# Nanobody recognition of an acidic strand on a bacterial cupin

The surface covered by this nanobody lay on a bacterial cupin domain-containing protein. It consisted mostly of β-strand, with glutamates and aspartates set around a small patch of threonine and valine. Every structure and binding outcome described here was computed, and none was measured.

Target sequence: MKFAAEENSPWIPGQGYRKNILLTERDLHCPGTLVQIVVIEPRTSVGNHFHRRTTEVFHMLSGEGKMTIGGTEVDLARGDTITCEPGEIHNAVNTGDEPWRYIVFKTNVVLDDSVWL

Starting nanobody: AVQLQASGGGFVQPGGSLRLSCAASGFTSRRYSMGWFRQAPGKEREFVSAIRLSDGSTYYADSVKGRFTISRDNSKNTVYLQMNSLRAEDTATYYCAAARAFGTYNSKLYAYWGQGTQVTVSS

Each variant was compared with the parent sequence, meaning the best design up to that point.

## CDR3 along the target strand

A101L enlarged the binder's Ala101, in CDR3, which only grazed target Thr72, Glu73 and Val74. The variant was predicted to bind less strongly than the parent sequence. No reliable pose emerged, suggesting that this loop did not readily accommodate leucine.

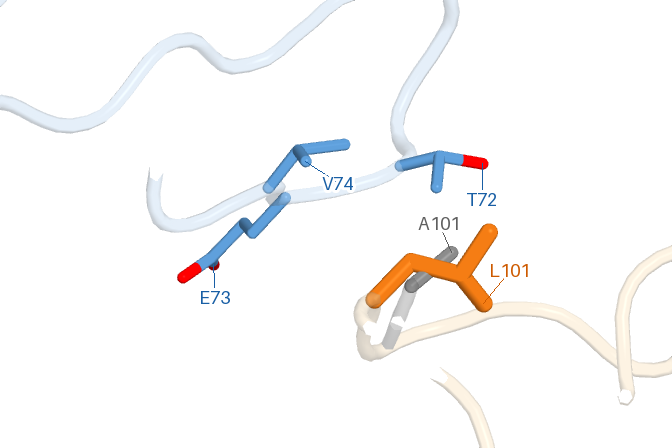
A101L beside target Thr72, Glu73 and Val74, with the old side chain gray, the new one orange and the target blue. The close-ups each come from a single predicted structure, whose polar contacts are dashed; the text follows the consensus of the predictions, so the two can differ.

A101G removed the methyl group from the same lightly touching alanine. Against the parent sequence, predicted binding was weaker. The complex was again uncertain, perhaps because glycine loosened the loop.

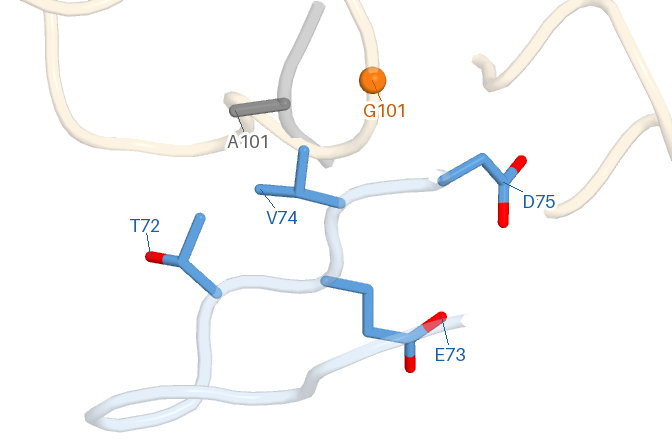
A101G laid onto the parent's pose, with target Thr72 through Asp75.

G103K placed a positive side chain in CDR3, where Gly103 had brushed target Gly71. The substitution made the nanobody bind better in the prediction and was carried forward. Lys103 lay against target Glu73 and formed a salt bridge with it, so both its aliphatic stem and its charge probably helped.

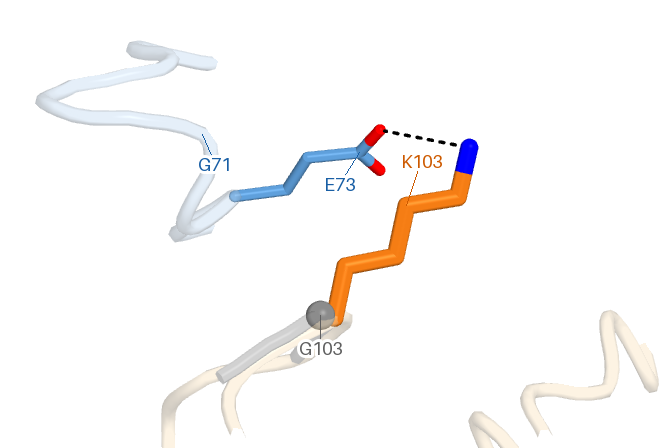
G103K with target Gly71 and Glu73.

F102K replaced the neighboring Phe102, whose backbone was hydrogen-bonded to that of target Glu73. The computed strength of binding shrank sharply, and no dependable pose remained. Lysine can make the same backbone bond, so the loss pointed to a role for the ring.

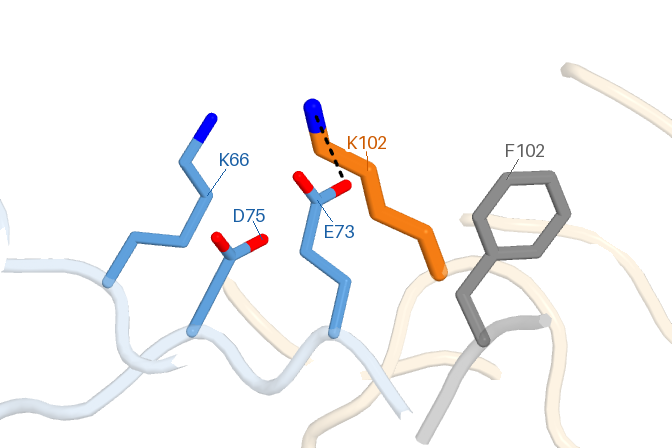
F102K with target Lys66, Glu73 and Asp75.

## The flanks of the strand

R31S shortened Arg31 in CDR1, which formed a salt bridge with target Glu64 and rested on Asp75. Predicted recognition was far poorer than in the parent sequence. The nanobody could not be placed with confidence, plausibly because serine lacked both the reach and the charge.

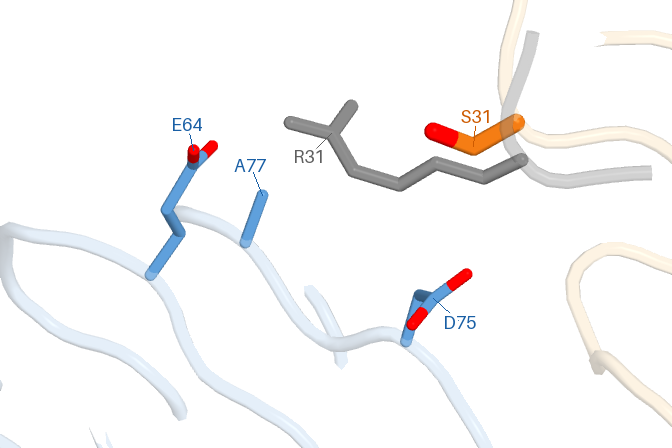
R31S with target Glu64, Asp75 and Ala77.

T104I altered the CDR3 threonine that leaned on target Thr72. The variant was predicted to bind far less strongly than the parent sequence and had no settled pose. Isoleucine kept the branching, so the lost hydroxyl or the added bulk may have been responsible.

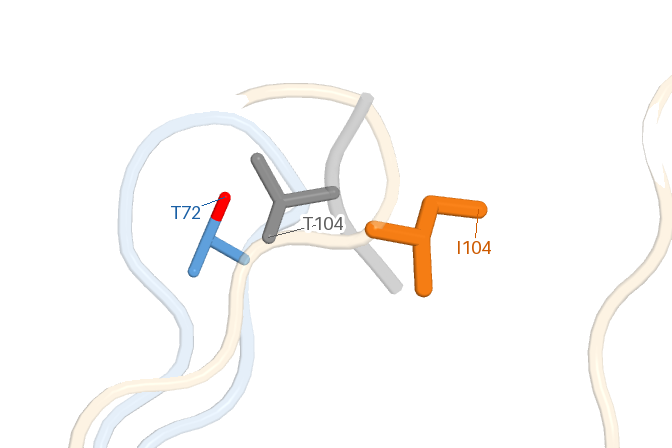
T104I laid onto the parent's pose, with target Thr72.

S54K lengthened Ser54 in CDR2, which scarcely reached target Asp75. Relative to the parent sequence, modelled binding was stronger, and the substitution was kept. Lys54 only skimmed target Asp75 and Thr95, but the binder's Arg52, initially paired with target Glu73, gained a salt bridge to Asp75. The benefit may have come from that rearrangement or from extra positive charge near an acidic surface.

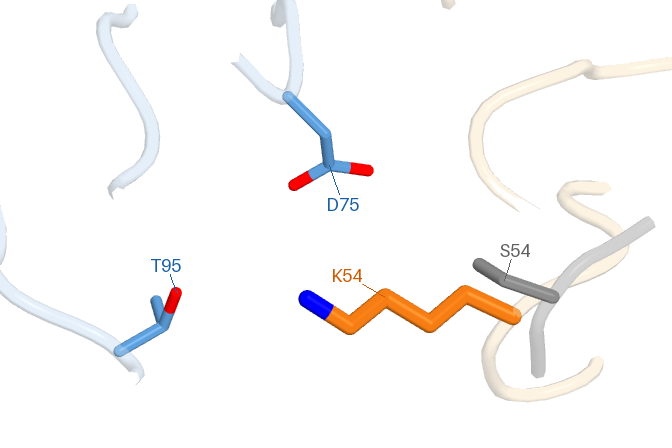
S54K with target Asp75 and Thr95.

R31Y+R52K+K54N changed three basic binder residues. Arg31 had paired with target Glu64 and lain against Asp75 and Ala77, Arg52 had bridged to Asp75 near the like-charged target Lys66, and Lys54 had grazed Asp75 and Thr95. Together the substitutions made predicted binding much worse, with no trustworthy pose. Losing two positive charges was a plausible cause, although no single change could be blamed.

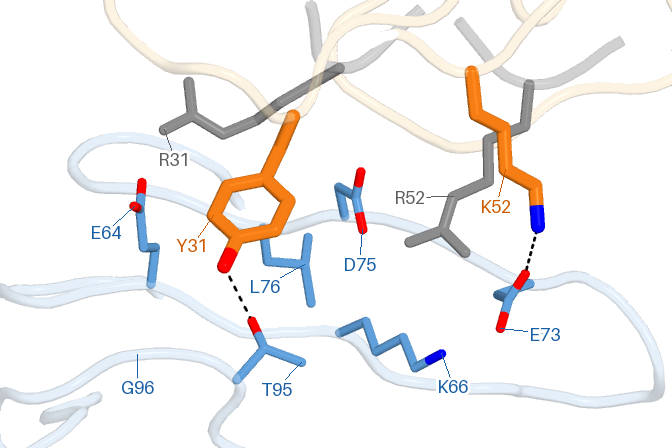
R31Y and R52K near target Glu64, Lys66, Glu73 and Asp75.

## CDR3 and its neighboring loops

A101L was tried with Lys54 and Lys103 now present, while Ala101 still brushed target Thr72, Glu73 and Val74. The predicted strength of binding fell. This time leucine was modelled against Thr72 and Val74, so the added nonpolar contact apparently came at a cost that the contacts did not reveal.

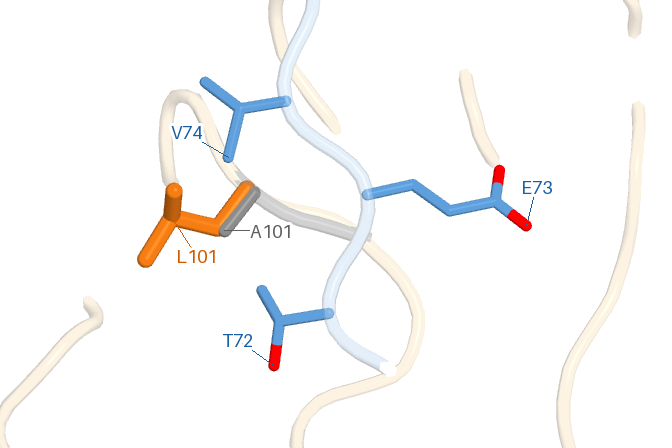
A101L with target Thr72, Glu73 and Val74.

K108E reversed the charge of a CDR3 residue that had no persistent contact with the target. Computed recognition was about equal to that of the parent sequence, which was retained. Glu108 also stayed clear of the target, suggesting that charge mattered little away from the interface.

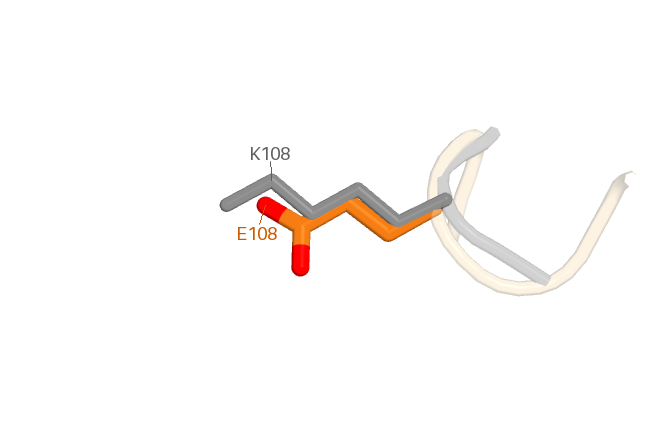
K108E, with no target residue near enough to be drawn.

R52K+K54R+F102I altered the binder's Arg52, paired with target Asp75; Lys54, lightly touching Asp75 and Thr95; and Phe102, which now lay against Glu73 as well as bonding to its backbone. The variant was expected to bind far less strongly than the parent sequence, and its placement was uncertain. Net charge was unchanged, which implicated side-chain shape at one or more positions.

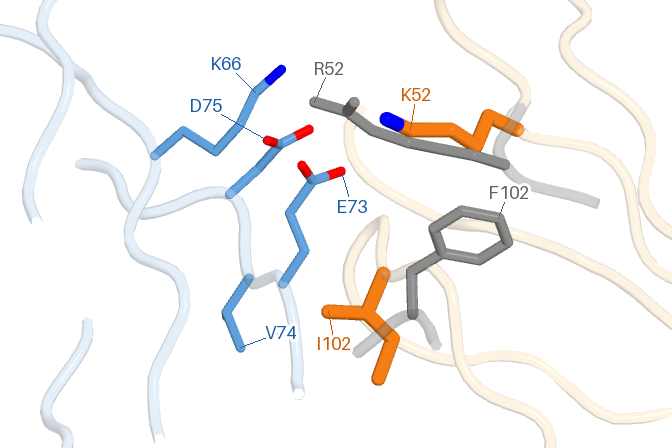
F102I and R52K with target Lys66, Glu73, Val74 and Asp75.

A101Y put an aromatic ring where the binder's alanine had skimmed target Thr72, Glu73 and Val74. Compared with the parent sequence, predicted binding was far weaker. No reliable complex was found, possibly because tyrosine was too large to sit between loop and strand.

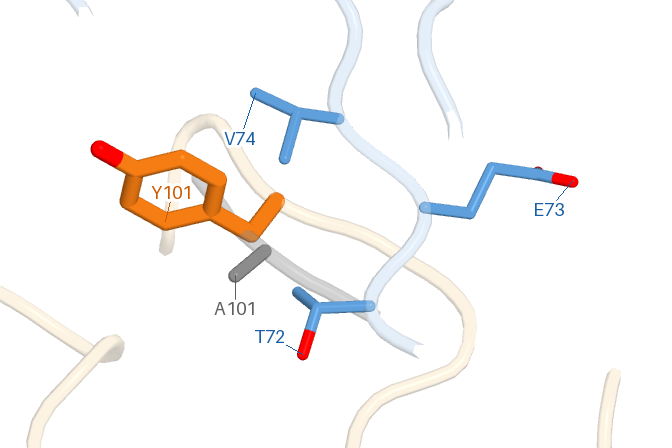
A101Y with target Thr72, Glu73 and Val74.

F102V exchanged the binder's phenylalanine, lying on target Glu73, for a small branched residue. This made the nanobody bind much worse in the model and left it without a convincing pose. Hydrophobic character alone seemed insufficient here.

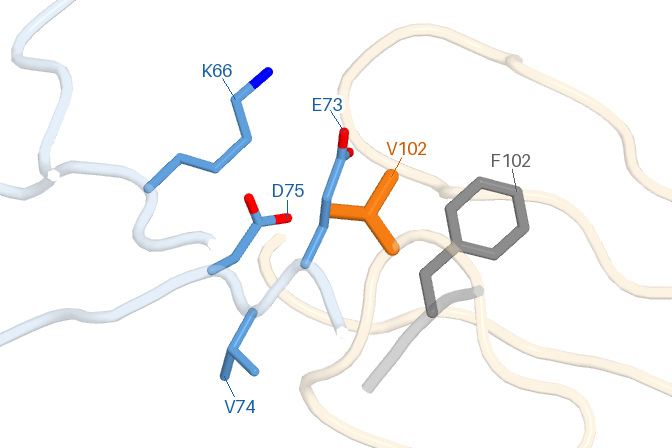
F102V with target Lys66, Glu73, Val74 and Asp75.

R31T+K54H+K103H replaced the binder's salt-bridge partners for target Glu64 (Arg31) and Glu73 (Lys103), along with Lys54 near Asp75 and Thr95. The computed strength of binding dropped steeply, and the pose became doubtful. Histidine is mostly uncharged at neutral pH, so the three changes together probably removed much of the attraction to the acidic surface.

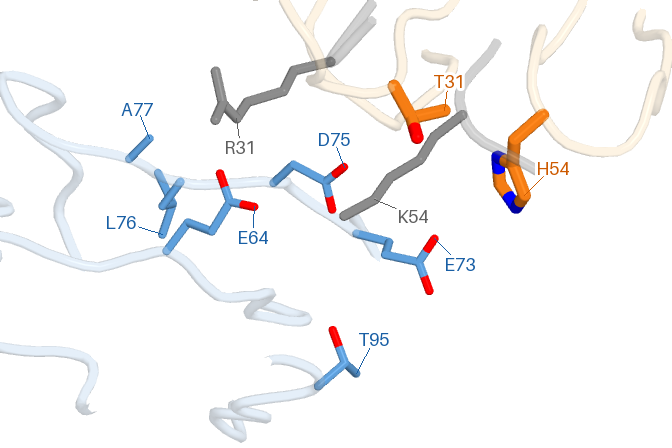
R31T and K54H near target Glu64, Asp75, Ala77 and Thr95.

R52F+A101P+T104Q changed the binder's Arg52, bridged to target Asp75; Ala101, grazing Thr72 through Val74; and Thr104, resting on Thr72. Predicted recognition was poorer than in the parent sequence. Phe52 lay against Asp75 and Pro101 against Val74, while Gln104 hardly reached Thr72. Elsewhere in the binder, Arg31 gained a salt bridge to Asp75 and Phe102 lost its packing against Glu73. The new contacts apparently did not repay those lost.

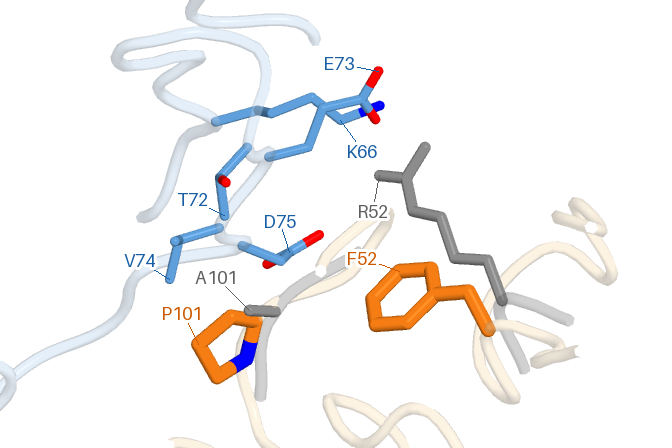
R52F and A101P with target Lys66 and Thr72 through Asp75.

A99S+A101L+Y105T changed three CDR3 residues. Ala101 had lightly touched target Thr72 through Val74, whereas Ala99 and Tyr105 had no lasting contact. The variant was predicted to bind more strongly and became the parent sequence. Leu101 settled against Thr72 and Val74, and Ser99 and Thr105 made no regular contact. The binder's Lys54 gained a salt bridge to target Glu64, while Thr104 lost its packing against Thr72. Because A101L alone had been unfavorable in the same parent, one or both companions probably helped, perhaps by reshaping the loop around the leucine.

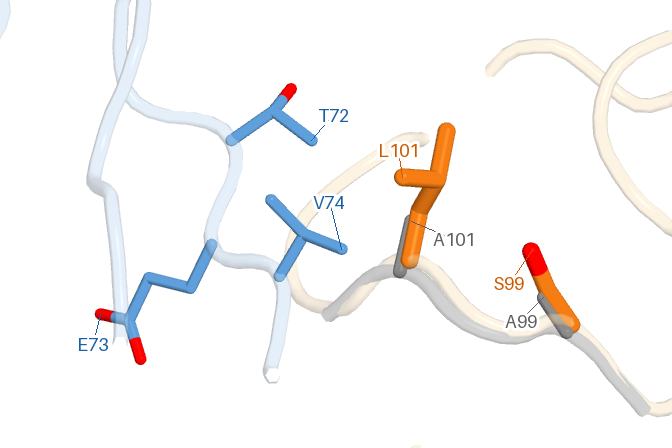
A101L and A99S with target Thr72, Glu73 and Val74.

## The target from Glu73 to Asp80

R100I replaced the CDR3 arginine that hydrogen-bonded to the backbone of target Asp75 and formed a salt bridge with Asp80. Against the parent sequence, modelled binding was far weaker. Ile100 merely brushed Glu73, Val74 and Asp75, and the binder's Arg31 took over both polar contacts. Meanwhile Arg52 moved from target Asp75 to Glu73, and Lys54 lost target Glu64. Arg100 therefore seemed to hold the wider network of charges in register.

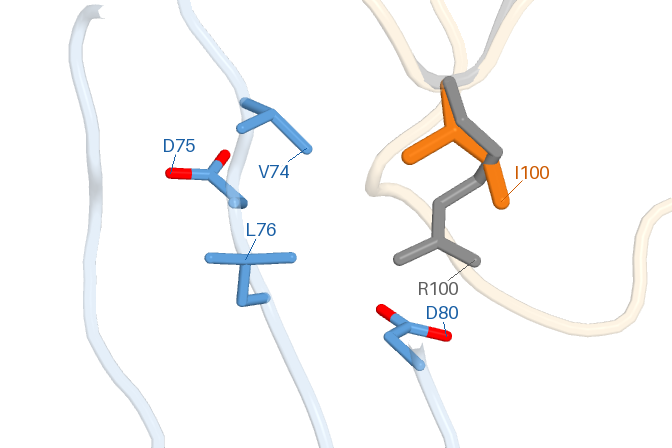
R100I with target Val74, Asp75, Leu76 and Asp80.

F102L substituted leucine for the binder's phenylalanine, which rested on target Glu73 and bonded to its backbone. The change made predicted binding much worse. Leu102 kept both contacts, and the binder's Arg52 was no longer close to target Lys66, so the contacts did not explain the loss. The flat ring may have supported the loop's shape.

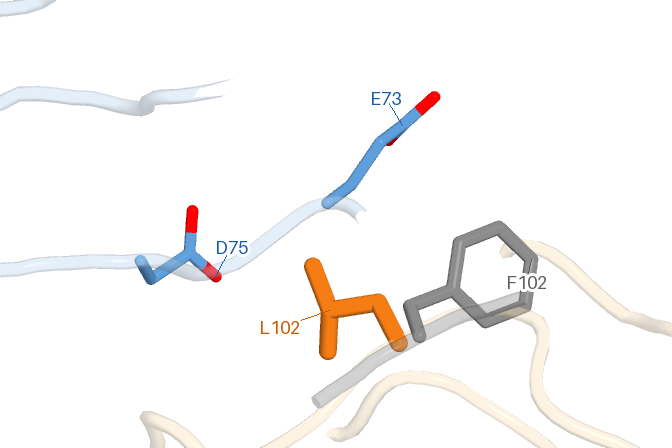
F102L with target Glu73 and Asp75.

R31T shortened the binder's Arg31, which in this parent lay against target Asp75 and Ala77 without bridging to Glu64. The expected strength of binding shrank greatly. Thr31 retained only the Asp75 contact, suggesting that arginine's length or charge mattered even without a salt bridge.

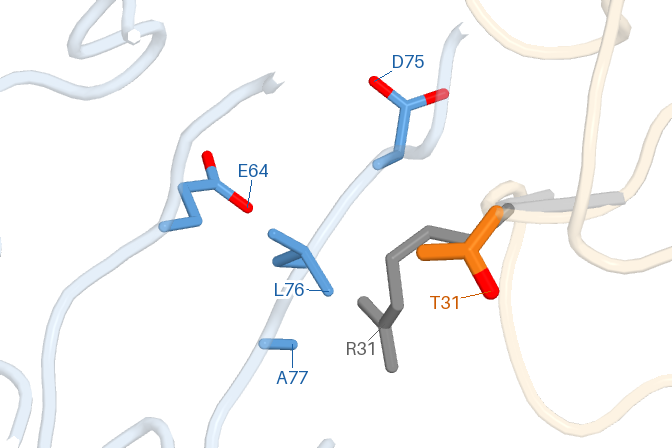
R31T with target Glu64, Asp75, Leu76 and Ala77.

## The interface as a whole

The best design carried S54K+A99S+A101L+G103K+Y105T. It was predicted to bind far better than the starting nanobody, although confidence in its modelled interface was only moderate.

Final nanobody: AVQLQASGGGFVQPGGSLRLSCAASGFTSRRYSMGWFRQAPGKEREFVSAIRLKDGSTYYADSVKGRFTISRDNSKNTVYLQMNSLRAEDTATYYCAASRLFKTTNSKLYAYWGQGTQVTVSS

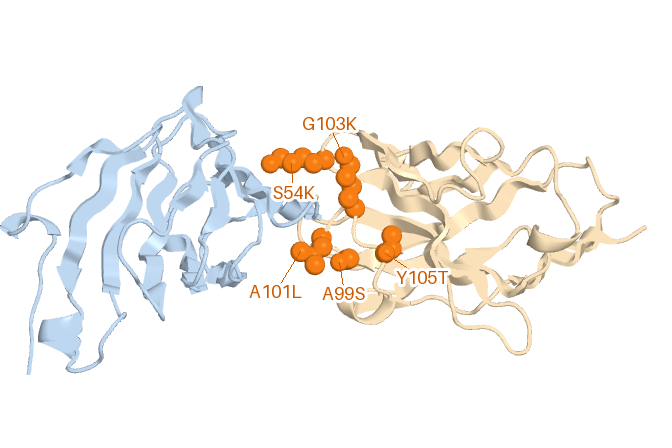
The final complex, with the target pale blue, the binder pale orange and the side chains that differ from the start as orange spheres.

The predictions favored a CDR3 bonded to the backbone of target Glu73 and surrounded by long, basic side chains. In the binder, Arg100 engaged target Asp75 and Asp80, Lys103 paired with Glu73, Arg52 with Asp75 and Lys54 with Glu64, while Arg31 covered Asp75 and Ala77. The evidence for Arg52 was less direct, since it was never changed alone.

Binder position 102 favored phenylalanine over every replacement tried, and position 104 favored threonine over isoleucine. At position 101, alanine fared better than any single substitution, and leucine on target Thr72 and Val74 was favored only alongside A99S+Y105T. The changes to avoid, according to the predictions, were neutral residues at 31 or 100, loss of the ring at 102, and glycine or added bulk at 101 in an otherwise unchanged loop.